The target is a small bacterial protein annotated as part of a plasmid stabilization system. The site spans a helical surface and the edge of a neighboring strand, mixing hydrophobic side chains with several lysines.

Target sequence: MYKLDISKKAFDFIKNLQAKQFKQVQIAILELLKNPTPHDSKALVNYPNLFRKDIGEYRVVYRYDTEVVYIMLVDKRNDDEIYKQLKRLS

Starting binder, 78 residues: MDVEEELDNFFEEVIEIMRRRGVSEKKQKRVEEFAEAYKEKFEELKEEGGEDDEEEAEELLELGKAFIDLLAINYLSQ

The predicted pose of the binder on its target:
């Protein structure tokens, strides 16, 4: 099982979810820590080392190395805010 | 034991280990904030009521322990 890292932005988004969505997202992240390459995960087009996984109405953007999964952003699936934040990181 | 009390005891223990091992105060605060979020979500589940609330609360407890442990292990290995 991979170790966890989580960005402040991703953490802040998750902690403001209602309890059921909070739990749903946490379960999905735990599954990424077991296997960071599930069949429903996809690499981001302009960010070859970043991956996305959709969880209900939410999207998790993450990267990983041999030991750690880095949860970088969590936001609504239909919101382009994730891409705006990714541009600031680059 | 009360689920909320078990969460508190676990979180306090992890944070104390991090502090003794020299993990930064910023990372300690991050873990504290995560622990507080779990307690808040646990209270929300209790207030909603229902037949499955005890099962949901126990699952949230196990999720919280797993995530905090894996986050803390990462910080301790840096």
């Amino acid at each position: 099982m991979y170790k966890l890292d989580i960005s402040k932005k991703a953490f802040d988004f998750i902690k403001n979810l209602q309890a059921k969505q909070f739990k749903q997202v946490q379960i999905a992240i735990l599954e990424l820590l077991k296997n960071p390459t599930p069949h429903d995960s996809k690499a981001l087009v302009n960010y070859p080392n970043l991956f996305r996984k959709d969880i209900g109405e939410y999207r998790v953007v993450y990267r990983y190395d041999t030991e750690v999964v880095y949860i970088m952003l969590v936001d609504k699936r239909n919101d382009d805010e994730i891409y705006k934040q990714l541009k600031r990181l680059s | 034991m009360d689920v909320e009390e078990e969460l508190d005891n676990f979180f306090e223990e992890v944070i104390e280990i991090m502090r003794r091992r020299g993990v930064s105060e910023k990372k300690q605060k991050r873990v504290e904030e995560f622990a507080e979020a779990y307690k808040e979500k646990f209270e929300e589940l209790k207030e909603e009521g229902g037949e499955d609330d005890e099962e949901e609360a126990e699952e949230l407890l196990e999720l919280g322990k797993a995530f905090i442990d894996l986050l803390a292990i990462n910080y301790l290995s840096q």

The binder's second helix lies along target Phe11, Ala19 and Phe22, while its third runs from target Lys23 past Gln26 and Leu30 to the strand bearing Lys3 and Leu4. All structures and outcomes here are computed predictions, with nothing measured at the bench. Mutations are always in the binder, and each variant is compared with the template, the best design so far.

We begin with K41L + Y75K + S77E. Binder Lys41 hydrogen-bonds to the backbone of target Lys15 and Leu17 and lies against Ala19 and Phe22. Tyr75 grazes target Asp5, and Ser77 hydrogen-bonds to target Lys3. The predicted loss is large, and the complex can no longer be placed reliably. Leucine cannot make the lysine's hydrogen bonds, a plausible cause, though the other mutations may contribute.

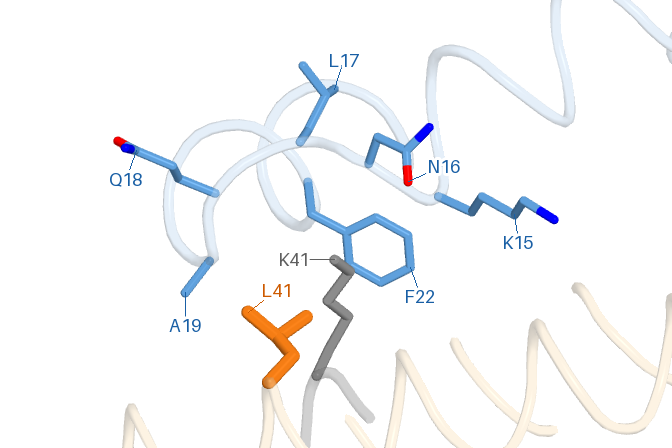
K41L beside target Lys15, Leu17, Ala19 and Phe22, with the old side chain gray, the new one orange and target residues blue. Each close-up shows one of several predicted models, with close polar atoms joined by dashes; the description keeps to bonds found in a majority of the models.

In E33R + E56A, the first glutamate rests on target Phe11 and the second forms a salt bridge with target Lys23. Predicted binding is essentially unchanged, so the template stays. Arg33 still leans on Phe11, while Ala56 hardly reaches Lys23. The bridge seems dispensable, perhaps because binder Glu59 also pairs with that lysine.

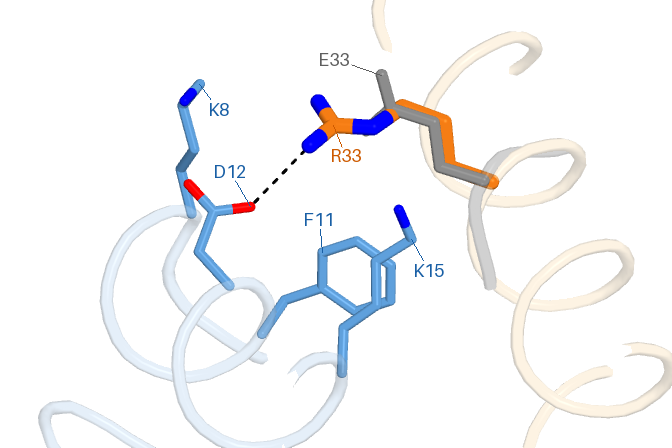
E33R with target Lys8, Phe11, Asp12 and Lys15.

K41R + L71Q changes the lysine that bonds to target Lys15 and Leu17, along with a leucine touching target Leu4. This variant comes out behind in the prediction. Arg41 keeps the lysine's contacts and Gln71 hydrogen-bonds to the backbone of target Leu4 and Ile6, but binder Leu70 loses its backbone bond to Leu4. The strand edge may have shifted, though neither mutation can be singled out.

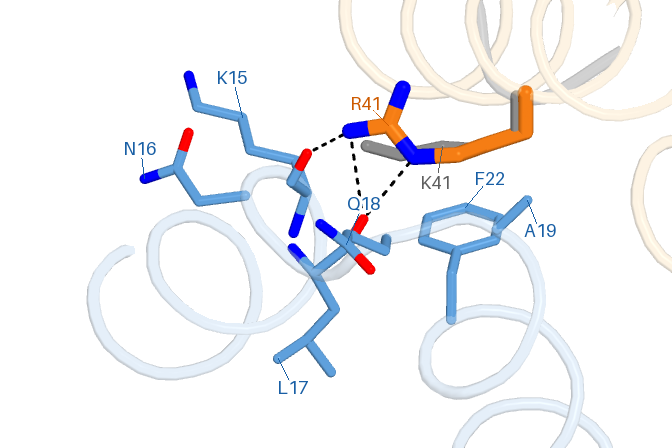
K41R with target Lys15 through Ala19 and Phe22.

Next comes Y38R + L60M + L71M. Binder Tyr38 and Leu60 both contact target Phe22, the tyrosine also hydrogen-bonding to Gln26, and Leu71 sits on target Leu4. The result is a predicted loss. Both methionines keep their partners and add one, Lys23 and Ile6 respectively, whereas Arg38 only brushes Phe22. Losing an aromatic ring against that phenylalanine is the likeliest cost.

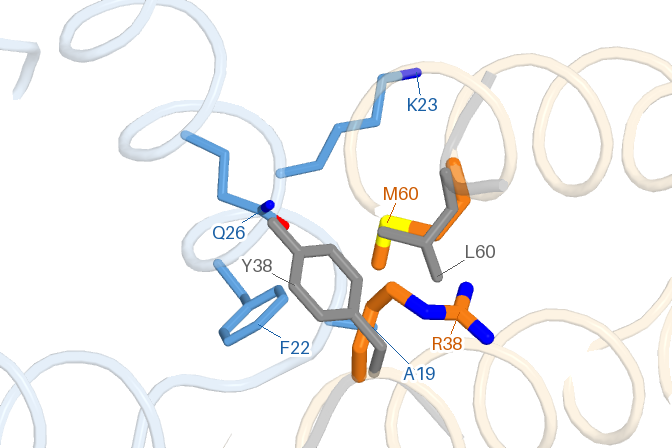
L60M and Y38R with target Ala19, Phe22, Lys23 and Gln26.

R30Q + F34L + K41M alters three residues of the second helix. Arg30 hydrogen-bonds to the backbone of target Ile6 and lies on Lys8 and Phe11, Phe34 also meets Phe11, and Lys41 holds the backbone of Lys15 and Leu17. Predicted binding is much weaker. Gln30 keeps only the hydrogen bond, Leu34 still meets Phe11, and Met41 covers Ala19 and Phe22 without bonding to the backbone. Two positive side chains disappear together, and either could matter.

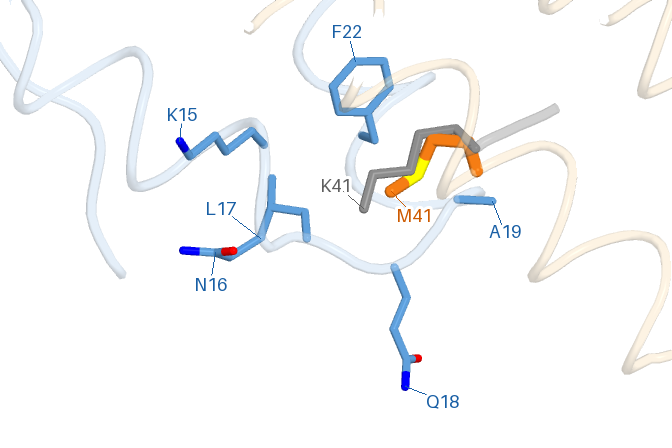
K41M with target Lys15, Leu17, Ala19 and Phe22.

With E59V + F67Y, we replace a salt-bridge partner of target Lys23 and a ring nestled among target Leu4, Gln26, Ile29 and Leu30. The variant falls behind in the prediction. Val59 touches Lys23 but cannot pair with its charge. Tyr67 adds hydrogen bonds to the backbone of Gln26 and Leu30, yet binder Leu70 again loses its bond to Leu4. The missing salt bridge or a hydroxyl crowding a greasy pocket could be responsible.

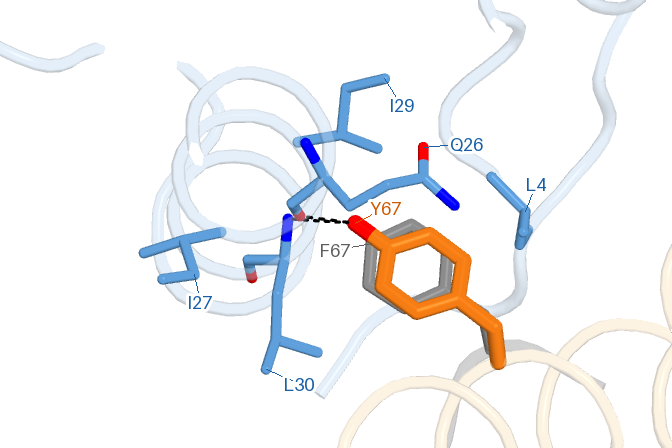
F67Y among target Leu4, Gln26, Ile27, Ile29 and Leu30.

Y38K + F67M + I73L takes the tyrosine off target Phe22 and Gln26, takes the phenylalanine from the pocket by Leu4, and swaps an isoleucine lying on target Lys3. A large predicted loss follows, with no dependable binding arrangement. Trading two rigid rings for flexible chains probably removes too much packing at once.

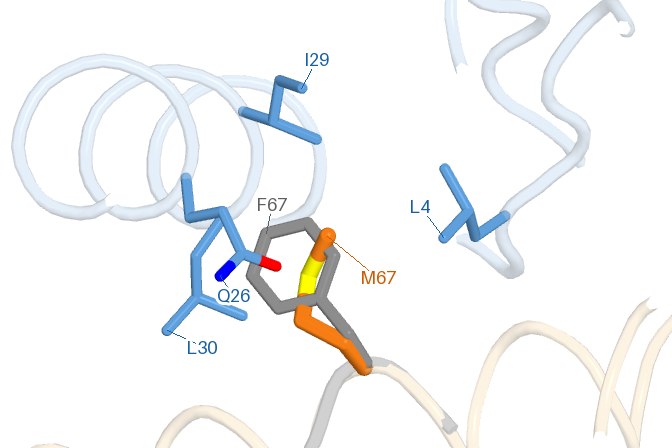
F67M with target Leu4, Gln26, Ile29 and Leu30.

In A37N + N74V, the alanine sits against target Phe22, while the asparagine touches target Lys3, Leu4 and Val68 and hydrogen-bonds to the Leu4 backbone. This pair comes out far behind, and the prediction settles on no trustworthy complex. Valine cannot supply that side-chain hydrogen bond, and asparagine may be too large and polar beside Phe22.

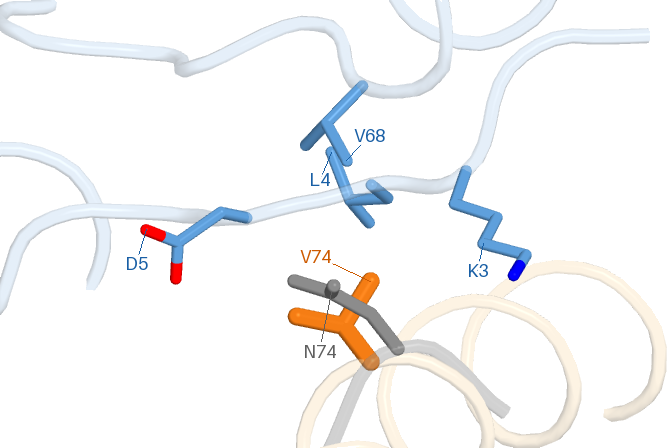
N74V with target Lys3, Leu4, Asp5 and Val68.

F34S + Y38F changes the ring on target Phe11 and the tyrosine that contacts Phe22 and hydrogen-bonds to Gln26. Here there is a large predicted gain, and this variant becomes the template. Ser34 still touches Phe11, and Phe38 lies against both Phe22 and Gln26. Binder Phe67 shifts its contacts from target Ile29 and Leu30 to Ile6 and Phe11. Less bulk may let the helices settle differently, though the credit cannot be divided between the two mutations.

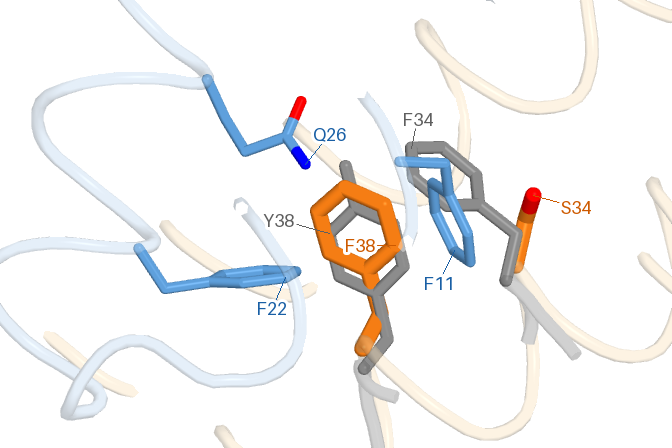
Y38F and F34S with target Phe11, Phe22 and Gln26.

On this template, E33F + S34A + L71Q replaces a glutamate now only grazing target Phe11, the serine touching that ring, and the leucine on target Leu4. Predicted binding is weaker. Phe33 spreads over target Phe11, Asp12 and Lys15, while Ala34 and Gln71 keep the old contacts. Binder Phe67 leaves Phe11 and returns to Ile29 and Leu30. The added ring may disturb the fit, but the contacts give no clear explanation.

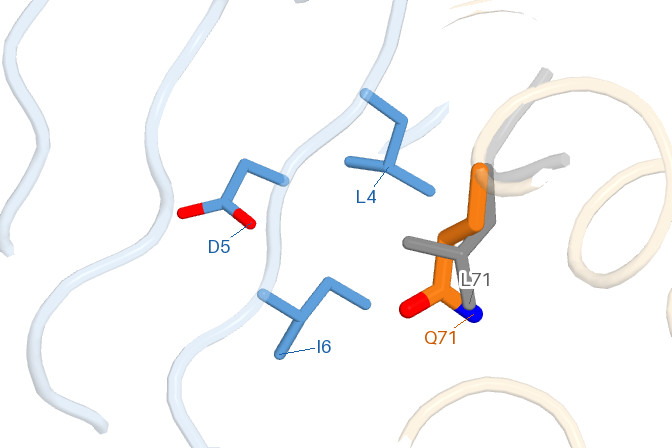
L71Q with target Leu4, Asp5 and Ile6.

R30Q + L71F involves the arginine that bonds to target Ile6 and lies along Lys8, plus the leucine on Leu4. It comes out far behind in the prediction. Gln30 retains the backbone bond and Phe71 still meets Leu4, while binder Ser34, Glu44 and Ala66 lose packing contacts. Both variants with Gln30 fare badly, suggesting that arginine's reach or charge matters beyond that one bond.

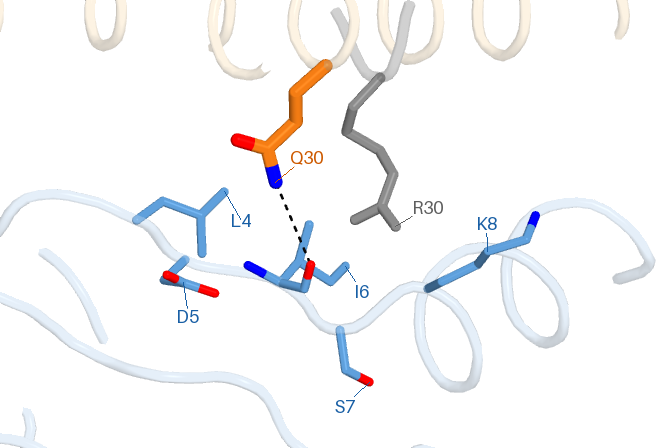
R30Q with target Leu4 through Lys8.

S34T + L71Q + I73A changes the residues resting on target Phe11, Leu4 and Lys3, respectively. This variant comes out ahead in the prediction and takes over as the template. Thr34 and Gln71 make only glancing contact, and Ala73 still touches Lys3. Elsewhere, binder Glu33 gains a salt bridge to target Lys8 and rests on Phe11 again, and Leu63 gains contact with Gln26. The benefit may therefore be indirect. L71Q also appears in two losing variants, so it cannot be called favorable by itself.

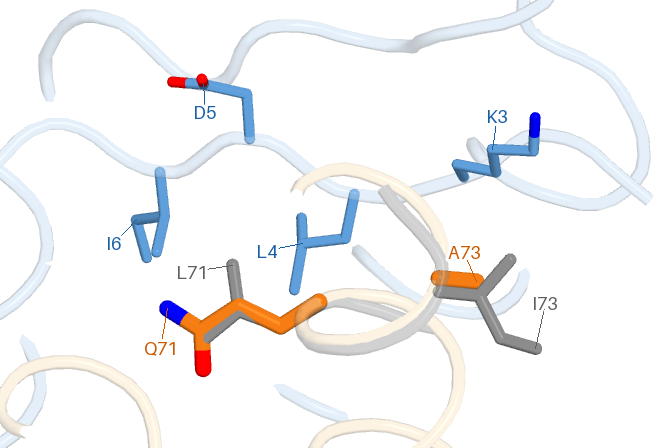
L71Q and I73A with target Lys3, Leu4, Asp5 and Ile6.

R30E + E40S + E59K reverses the charges of the arginine bonded to target Ile6 and the glutamate paired with Lys23, and replaces a glutamate that skims Lys15. Predicted binding is far weaker. Neither Glu30 nor Ser40 holds a steady contact, and binder Glu33 loses its bridge to Lys8. Lys59 sits close to target Lys23, presumably turning attraction into repulsion.

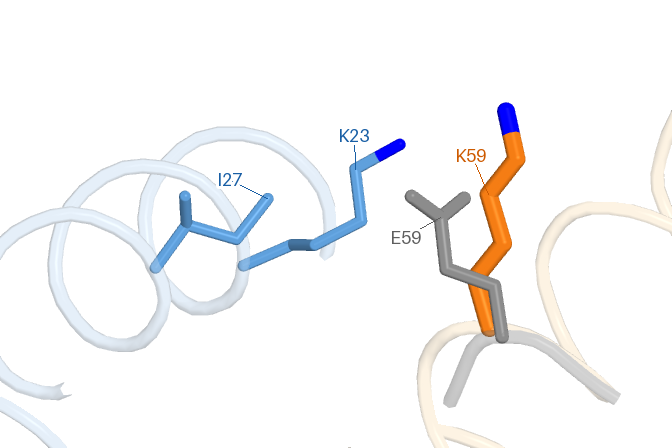
E59K with target Lys23 and Ile27.

E51P + L70A pairs a loop residue lacking any steady target contact with a leucine that touches target Met1 and Leu33 and bonds, backbone to backbone, with Leu4. The prediction is about level, and the template is retained. Pro51 makes no lasting contact either. Ala70 gives up the side-chain packing but keeps the backbone bond, so the leucine's bulk appears expendable.

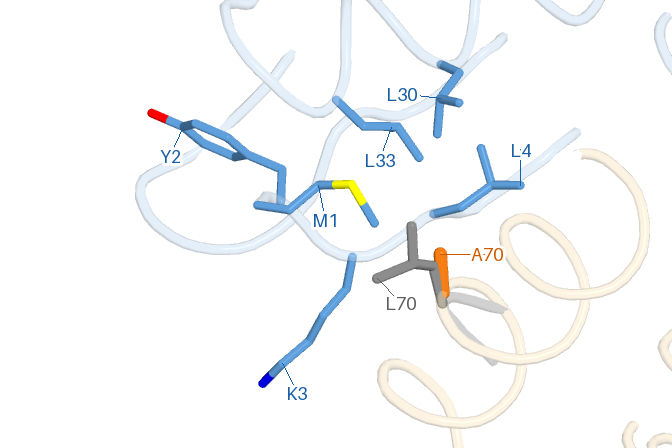
L70A with target Met1 through Leu4, Leu30 and Leu33.

In A37G + K41R + E44N, the alanine touches target Phe11 and Phe22, the lysine bonds to Lys15 and Leu17, and the glutamate lies on Ala19 and bonds to its backbone. The outcome is a predicted loss. Gly37 scarcely reaches the rings, Arg41 keeps the Leu17 bond but drops the one to Lys15, and Asn44 loses its hold on Ala19. The grip around this target loop seems loosened, and glycine may also weaken the binder's helix.

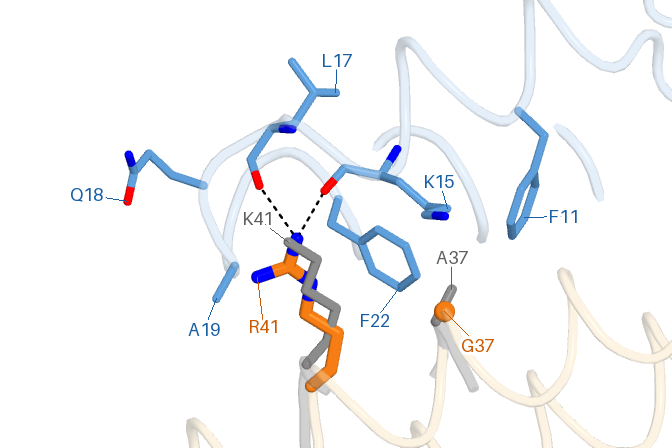
K41R and A37G with target Phe11, Lys15, Leu17, Ala19 and Phe22.

R30E + E59K reverses the charges facing target Ile6 and Lys23 again, this time leaving binder Glu40 alone. Once more the predicted loss is large. Neither new side chain keeps a steady contact, and binder Leu70 loses its backbone bond to Leu4. The two reversals are thus enough without E40S, although their separate costs remain unknown.

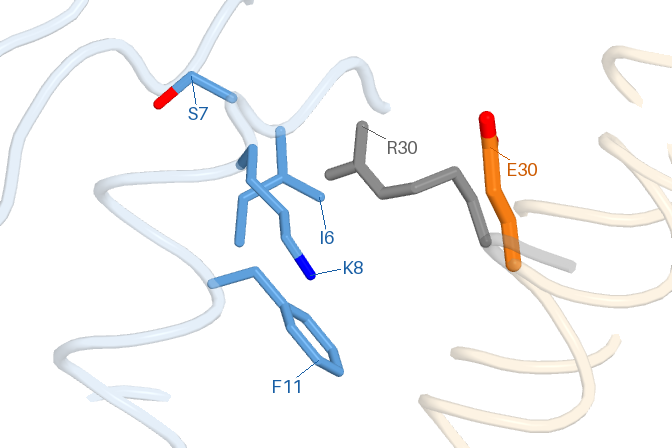
R30E with target Ile6, Ser7, Lys8 and Phe11.

The best design overall is the template made by S34T + L71Q + I73A. Relative to the start it carries F34T + Y38F + L71Q + I73A. Its modelled interface is confident and its predicted binding much stronger.

Final sequence: MDVEEELDNFFEEVIEIMRRRGVSEKKQKRVEETAEAFKEKFEELKEEGGEDDEEEAEELLELGKAFIDLQAANYLSQ

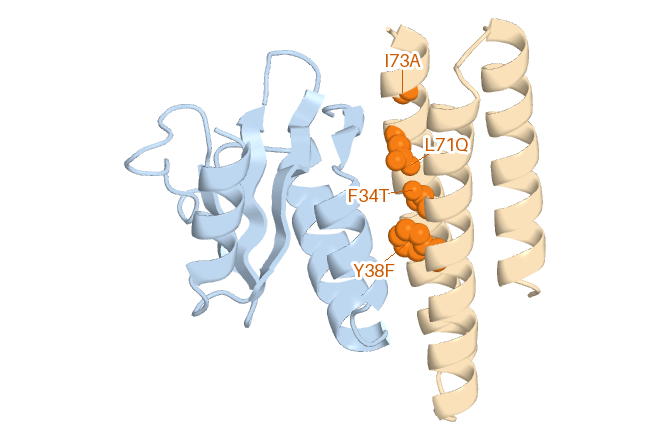
The final complex, with the target pale blue, the binder pale orange and side chains that differ from the start as orange spheres.

The predictions favor a binder that combines compact hydrophobic packing with hydrogen bonds to this target's exposed backbone. Keep binder Arg30 at target Ile6, Lys41 at Lys15 and Leu17, Glu44 at Ala19, and Asn74 at Leu4, along with the backbone bond from position 70. For packing, they favor phenylalanine at 38 against target Phe22 and Gln26, phenylalanine at 67 by Leu4 and Ile29, and alanine at 37, with a small residue such as serine or threonine at 34. Target Lys23 suits an acidic partner at 59.

Binder positions 56, 70 and 73 appear to tolerate alanine, and glutamine at 71 depends on its company. Avoid replacing Arg30 or Lys41, even with similar residues, putting a positive charge opposite Lys23, or exchanging the rings at 38 and 67 for flexible chains. Since every variant changes several residues, these preferences are inferences from combinations, and whether any of the designs really binds is unknown.